Nanobody substitutions against a Thermoactinomycetaceae phage tail assembly chaperone

The nanobody covered a patch of helices and an adjoining loop on phage tail assembly chaperone protein E (also called 41 or 14) from Thermoactinomycetaceae. Hydrophobic side chains lay there alongside threonines and glutamates. All structures and binding outcomes here came from computational prediction, and none was measured experimentally.

Target sequence: MANKQRGYVEVTLDRRRRLKFDLNALSELEGALGKPVTQLNDSTVGMQELRAMVWAGLLHEDPGLTLRDTGEIIELERIEAITEKVTEALLAAFPQGEGKNGKGGPTGTGRKPSASPSGRSA

Starting nanobody: EVQLVESGGGLVQAGGSLRLFCAASGFAVRDSVIAWLRQAPGKRREWVALINRYGLKLYADSVKDRFTISRDNAKNTVSLQMNSLKPEDTAIYFCARYLSEGRYLWGQGTQVTVSS

Structure prediction before any mutation:
Amino acid sequence: MANKQRGYVEVTLDRRRRLKFDLNALSELEGALGKPVTQLNDSTVGMQELRAMVWAGLLHEDPGLTLRDTGEIIELERIEAITEKVTEALLAAFPQGEGKNGKGGPTGTGRKPSASPSGRSA
Amino acid sequence: EVQLVESGGGLVQAGGSLRLFCAASGFAVRDSVIAWLRQAPGKRREWVALINRYGLKLYADSVKDRFTISRDNAKNTVSLQMNSLKPEDTAIYFCARYLSEGRYLWGQGTQVTVSS
Repeated sequence: MANKQRGYVEVTLDRRRRLKFDLNALSELEGALGKPVTQLNDSTVGMQELRAMVWAGLLHEDPGLTLRDTGEIIELERIEAITEKVTEALLAAFPQGEGKNGKGGPTGTGRKPSASPSGRSA
Repeated sequence: EVQLVESGGGLVQAGGSLRLFCAASGFAVRDSVIAWLRQAPGKRREWVALINRYGLKLYADSVKDRFTISRDNAKNTVSLQMNSLKPEDTAIYFCARYLSEGRYLWGQGTQVTVSS
């Protein structure tokens, strides 16, 4: 029983954006955090770590986004919702194990997200 | 009835520690986003820490590495261990359940006073 991961987790920042953690996003996140993402549930997370999590989750749609850009669009008034959405997106990348995304074989069903980073105009 | 009750506040010397407790009734803390906020006299309420329903713990930079938020699902409580306290930490501390954007269920607050 495989369930296709249909989408992204929507989050309100400067506009509605979509969070998704593919392998590149997870790799970038681990580099920015300096620790494995699997330790997040027991980890102290500050604003720098939250910014990195949001940033990494946006790369699939906005690969040119910087950490500074990400910091400018996180509003403290929305911090609770942002932490919920970013955690939801991360768990969707690891429902039972690393790298599982979508259904079926290793390459066929996980080939492309429905919303690509190049879908933005600019 | 749905409510949050804070306890554990008091007077402490700078460099000391306090542990705050937030007891919830009428809902489960494990299914909730619970935050600690604080308000010093004459200042705006500021966010301190949160624990979301997935267990992520987020801290304001001013308290990171000094404060620890924890959740006890069996007792239906959230706590805030505050170490290395500074006079700037003096405030009324509120436990809050996040309901939706801009909406919280608030406790009545507990006073923390850090003297030099």

Numbering runs sequentially along each chain, without an antibody scheme. Substitutions are all in the binder, and each variant was built on and compared with the best design so far.

The first variant changed L to Y at position 58 in CDR2, where leucine packed against target V45, G46, L50 and I79. Predicted affinity decreased sharply. No reliable pose emerged, perhaps because the larger ring did not fit in this setting.

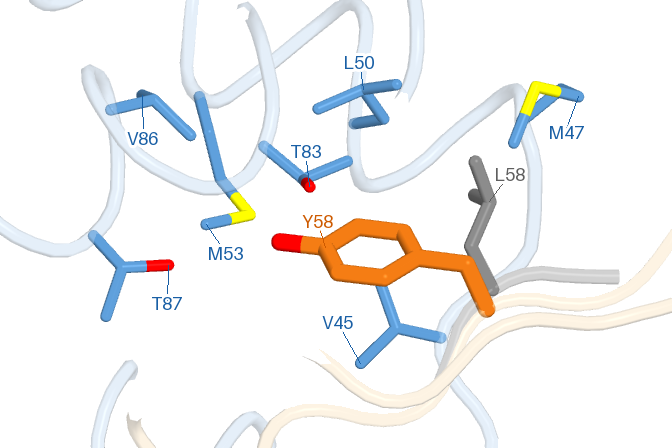
L to Y at position 58 near target V45, L50 and T87, with the old side chain gray, the new one orange and target residues blue. Here and below, any dashes link polar atoms that lie close in one sampled model; the text goes by what most predictions agree on, which may be fewer bonds.

Next came N to S at position 52 in CDR2. The asparagine hydrogen-bonded to target T87 and the backbone of T83. This variant was much less likely to bind, by the model. Its placement was uncertain, and serine may have been too short to bridge those partners.

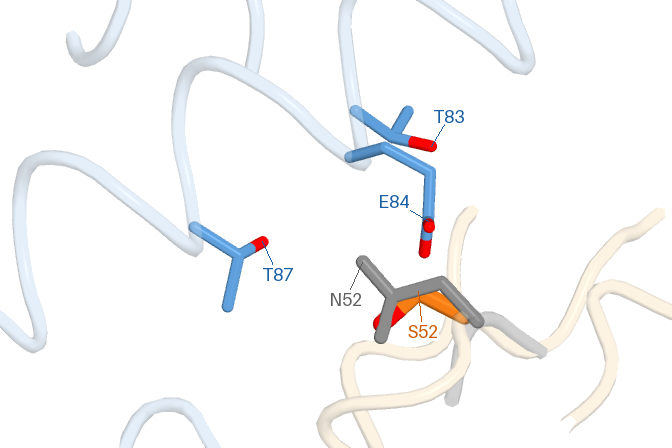
N to S at position 52, laid onto the earlier pose, with target T83, E84 and T87.

In CDR3, Y to H at position 104 replaced a tyrosine that packed against and hydrogen-bonded to target E80. Predicted affinity increased, and H104 was carried forward. Histidine kept the hydrogen bond without the packing, so the contacts alone did not explain the gain.

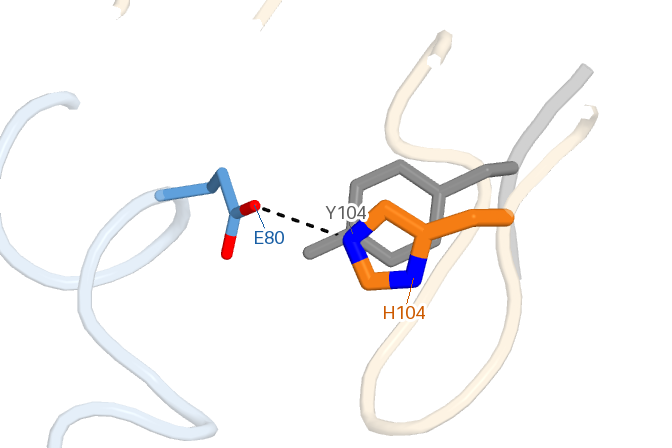
Y to H at position 104 beside target E80.

Another variant paired A to T at position 28 in CDR1 with N to D at position 52. The alanine had no steady contact, while the asparagine touched target T83, E84 and T87. The pair was expected to hurt. T28 stayed off the target, D52 held only its bond to T87, and binder R53 and Y54 lost contacts with target E84. Aspartate cannot donate a hydrogen bond to a backbone carbonyl and may have repelled E84, though it was not tested alone.

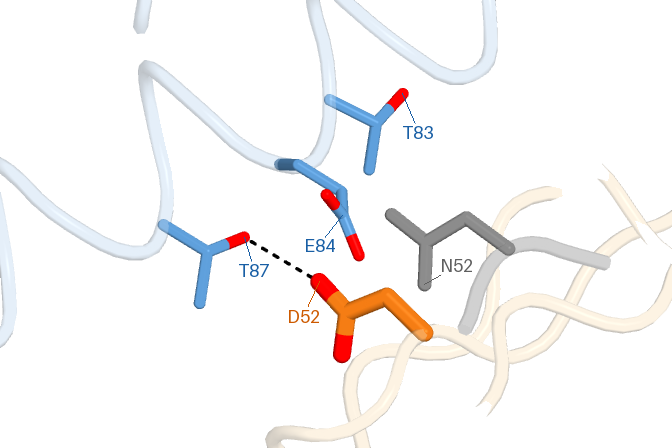
N to D at position 52 with target T83, E84 and T87.

L to Y at position 58 was then tried alongside H104, with the leucine still against target V45, G46, L50 and I79. It came out far behind in the prediction. In a shifted pose, tyrosine packed against target V45, L50, M53 and T83 and hydrogen-bonded to T87. Binder L56 lost target M53, and binder N52 lost its bond to target T83, suggesting that the ring displaced its neighbors.

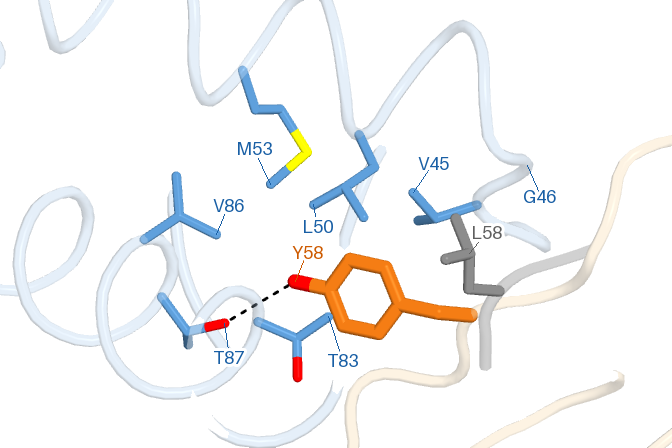
L to Y at position 58 among target V45, L50, M53, T83 and T87.

A CDR2 variant combined L to F at position 56 with Y to A at position 59. The leucine touched target V45, M53 and T83; the tyrosine lay against T44 and made a backbone hydrogen bond with V45. The pair was predicted to stabilize the complex, and both were kept. F56 added target T87 to the leucine's contacts, A59 preserved the backbone bond, and binder K57 now touched target T44. Fuller packing, more room beside the loop, or both could have contributed.

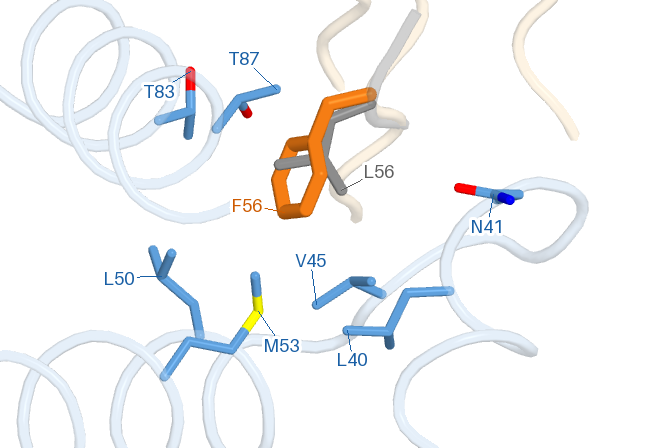
L to F at position 56 with target V45, M53, T83 and T87.

N to H at position 52 was next joined with L to I at position 58. The asparagine contacted target T83, E84 and T87, and the leucine V45, G46, M47, L50 and I79. Predicted affinity decreased steeply. Without a dependable pose, the loss could not be assigned to histidine's bulk or isoleucine's branching.

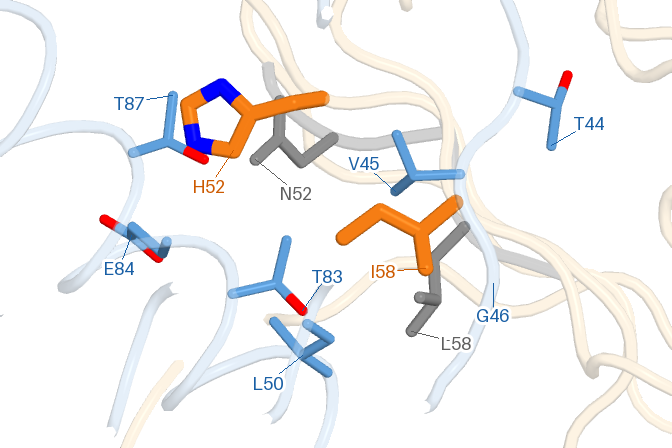
N to H at position 52 and L to I at position 58, with target V45, L50, T83 and T87.

Y to K at position 54 replaced a CDR2 ring lying against target E84, T87 and L91. The prediction was essentially unchanged, and tyrosine stayed. Lysine still packed against T87 and L91, so its long carbon chain probably stood in for the ring.

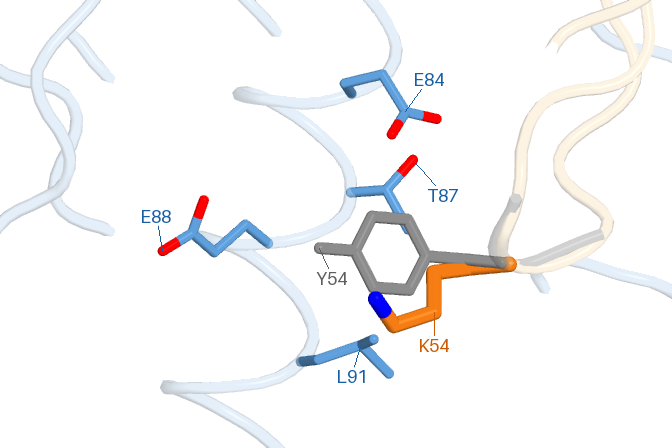
Y to K at position 54 with target E84, T87 and L91.

Y to V at position 54 was then paired with A to F at position 59. The tyrosine covered target E84, T87 and L91, and the alanine's backbone bonded to V45. This variant was less likely to bind, by the model. Valine only grazed L91; F59 kept its backbone bond, but binder K57 lost its own to target V45. Valine's short reach or crowding by the new ring could have been responsible.

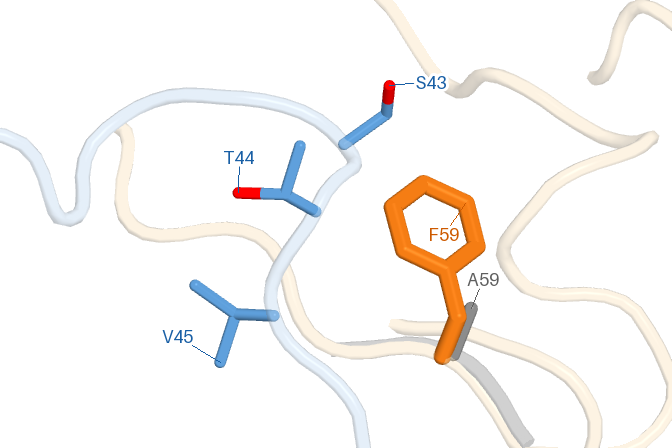
A to F at position 59 beside target S43, T44 and V45.

L to Y at position 58 returned, now between binder F56 and A59, replacing a leucine that touched target V45, G46, M47, L50 and I79. It came out ahead in the prediction, and Y58 was carried forward. The pose shifted, and tyrosine again packed against target V45, L50, M53 and T83 and hydrogen-bonded to T87. Binder F56 gave up V45, M53 and T83 but reached target L40 and N41. The same substitution had been predicted to hurt twice, so its value apparently depended on F56, A59 or both, perhaps because the displaced F56 found other packing.

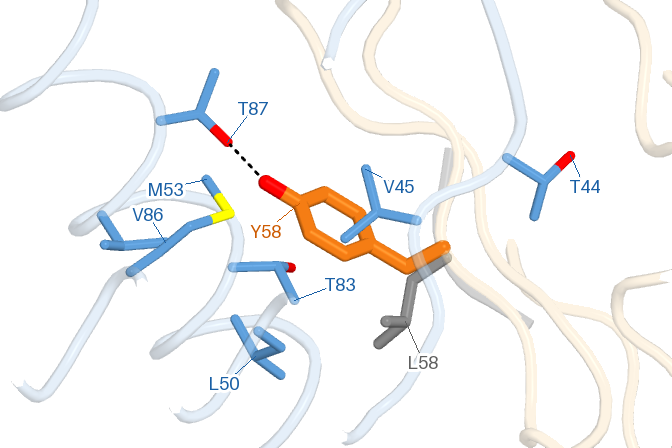
L to Y at position 58, the old binder laid onto the new pose, with target V45, L50, M53, T83 and T87.

The next variant combined A to S at position 28, which lacked steady contacts, with A to Y at position 59, whose backbone bonded to target V45. It was predicted to destabilize the complex greatly. The pose moved, S28 remained off the target, and Y59 regained target T44 while keeping the backbone bond. The loss was consistent with Y58 needing a small neighbor at 59, although the serine's effect was not separated.

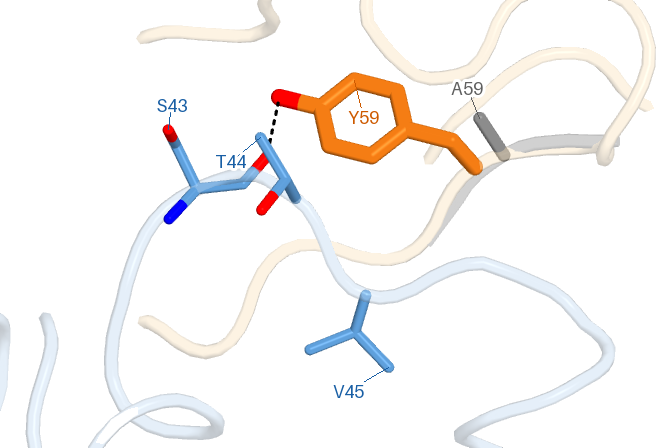
A to Y at position 59 beside target S43, T44 and V45.

G to K at position 26 in CDR1 came with Y to G at position 58. The original glycine had no lasting contact, whereas the tyrosine touched target V45, L50, M53, T83 and T87. Predicted affinity decreased markedly. K26 found no partner, G58 merely brushed target T44 and V45, and binder F56 returned to target V45, M53 and T83 in a shifted pose. Losing the ring was the likelier cause.

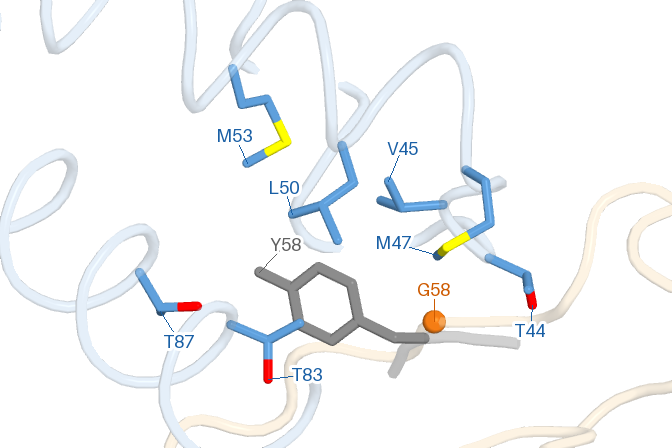
Y to G at position 58 with target V45, L50, M53 and T83.

Y to T at position 58 altered only that tyrosine, with its hydrophobic packing and bond to target T87. The variant fell far behind in the prediction. Threonine touched only target V45, bonding to its backbone, and as the pose shifted binder F56 again left target L40, N41 and L91. A hydroxyl on a short side chain apparently could not replace the ring.

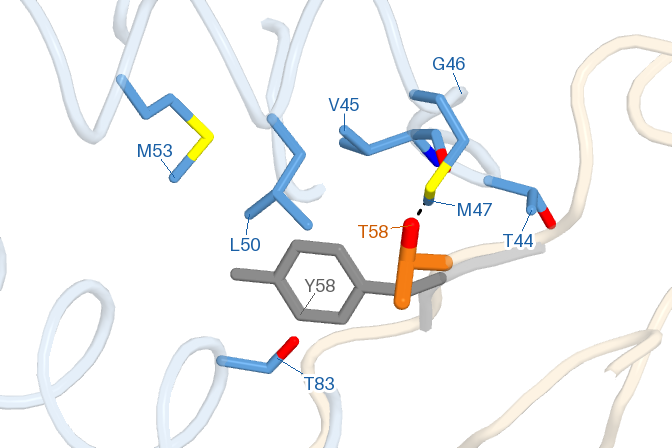
Y to T at position 58 with target V45, L50, M53 and T83.

F to Y at position 56 modified the ring that lay against target L40, N41, T87 and L91. Predicted affinity held about level, and phenylalanine was retained. Tyrosine made the same contacts, suggesting that its hydroxyl was tolerated but added little.

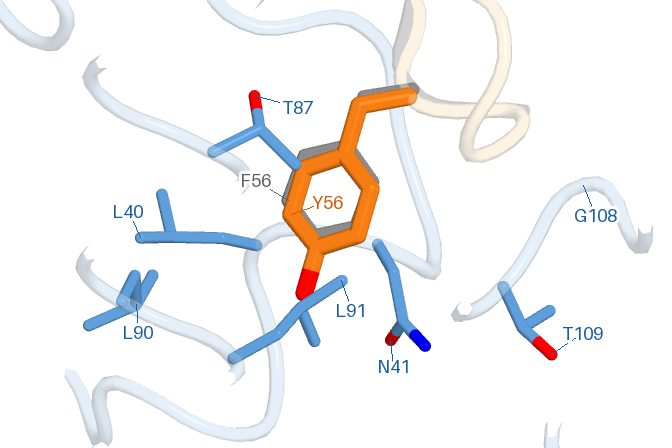
F to Y at position 56 with target L40, N41, T87 and L91.

In CDR1, F to Y at position 27 accompanied A to D at position 28; neither original residue steadily touched the target. The pair was expected to make little difference and was not kept. Both new residues also stayed off the target, which probably explained this, although the pose shifted and binder K64 lost its salt bridge to target E49.

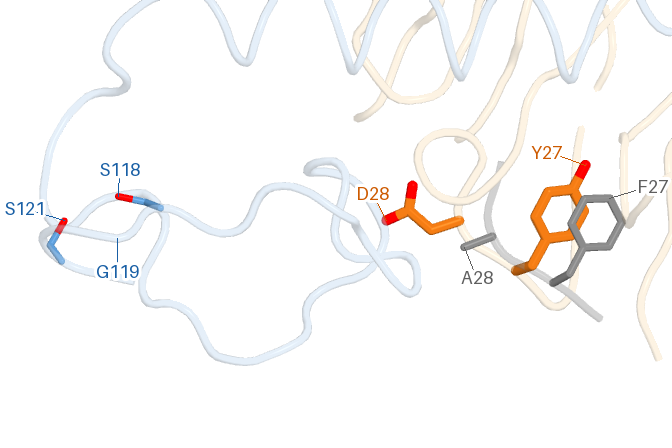
F to Y at position 27 and A to D at position 28, with target S118, G119 and S121.

F to I at position 56 removed the ring contacting target L40, N41, T87 and L91. It was expected to hurt. In an altered pose isoleucine touched only N41, probably lacking the reach to span this patch.

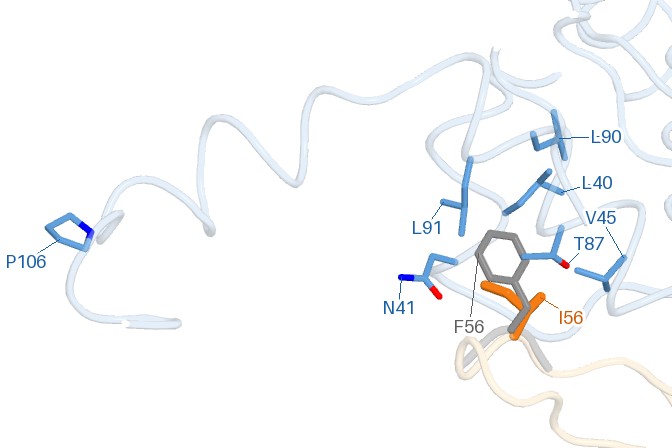
F to I at position 56 with target L40, N41, T87 and L91.

The best design overall carried F56, Y58, A59 and H104. It came out far ahead of the start in the prediction, with a confidently modelled interface.

Final nanobody: EVQLVESGGGLVQAGGSLRLFCAASGFAVRDSVIAWLRQAPGKRREWVALINRYGFKYAADSVKDRFTISRDNAKNTVSLQMNSLKPEDTAIYFCARYLSEGRHLWGQGTQVTVSS

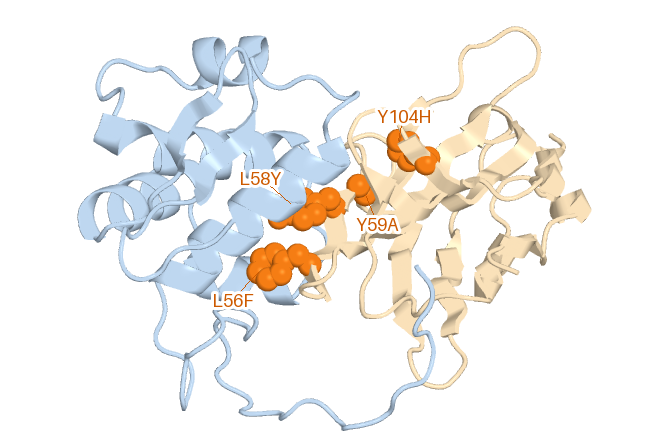
The final complex, with the target pale blue, the binder pale orange and side chains differing from the start as orange spheres.

The predictions favored an interface carried mainly by CDR2. They preferred tyrosine at binder position 58, filling the surface of target V45, L50, M53 and T83 and bonding to T87, but only once F56 and A59 were present. Position 56 then suited phenylalanine or tyrosine, reaching target L40, N41 and L91. Position 59 fared best with alanine, its backbone and that of binder K57 bonding to target V45. Position 52 favored asparagine against target T87, and position 54 accepted a long side chain, tyrosine or lysine, against target L91. Histidine was preferred to tyrosine at 104, beside target E80. Binder R53, K64 and E101 formed modelled salt bridges with target E84, E49 and R78, respectively, but were never varied.

The predictions argued against serine at 52, threonine at 58 and isoleucine at 56. Less certainly, because they came in pairs, they disfavored aspartate or histidine at 52, valine at 54, glycine or isoleucine at 58, and rings at 59. Substitutions at 26 to 28 made no steady contact and showed no predicted benefit.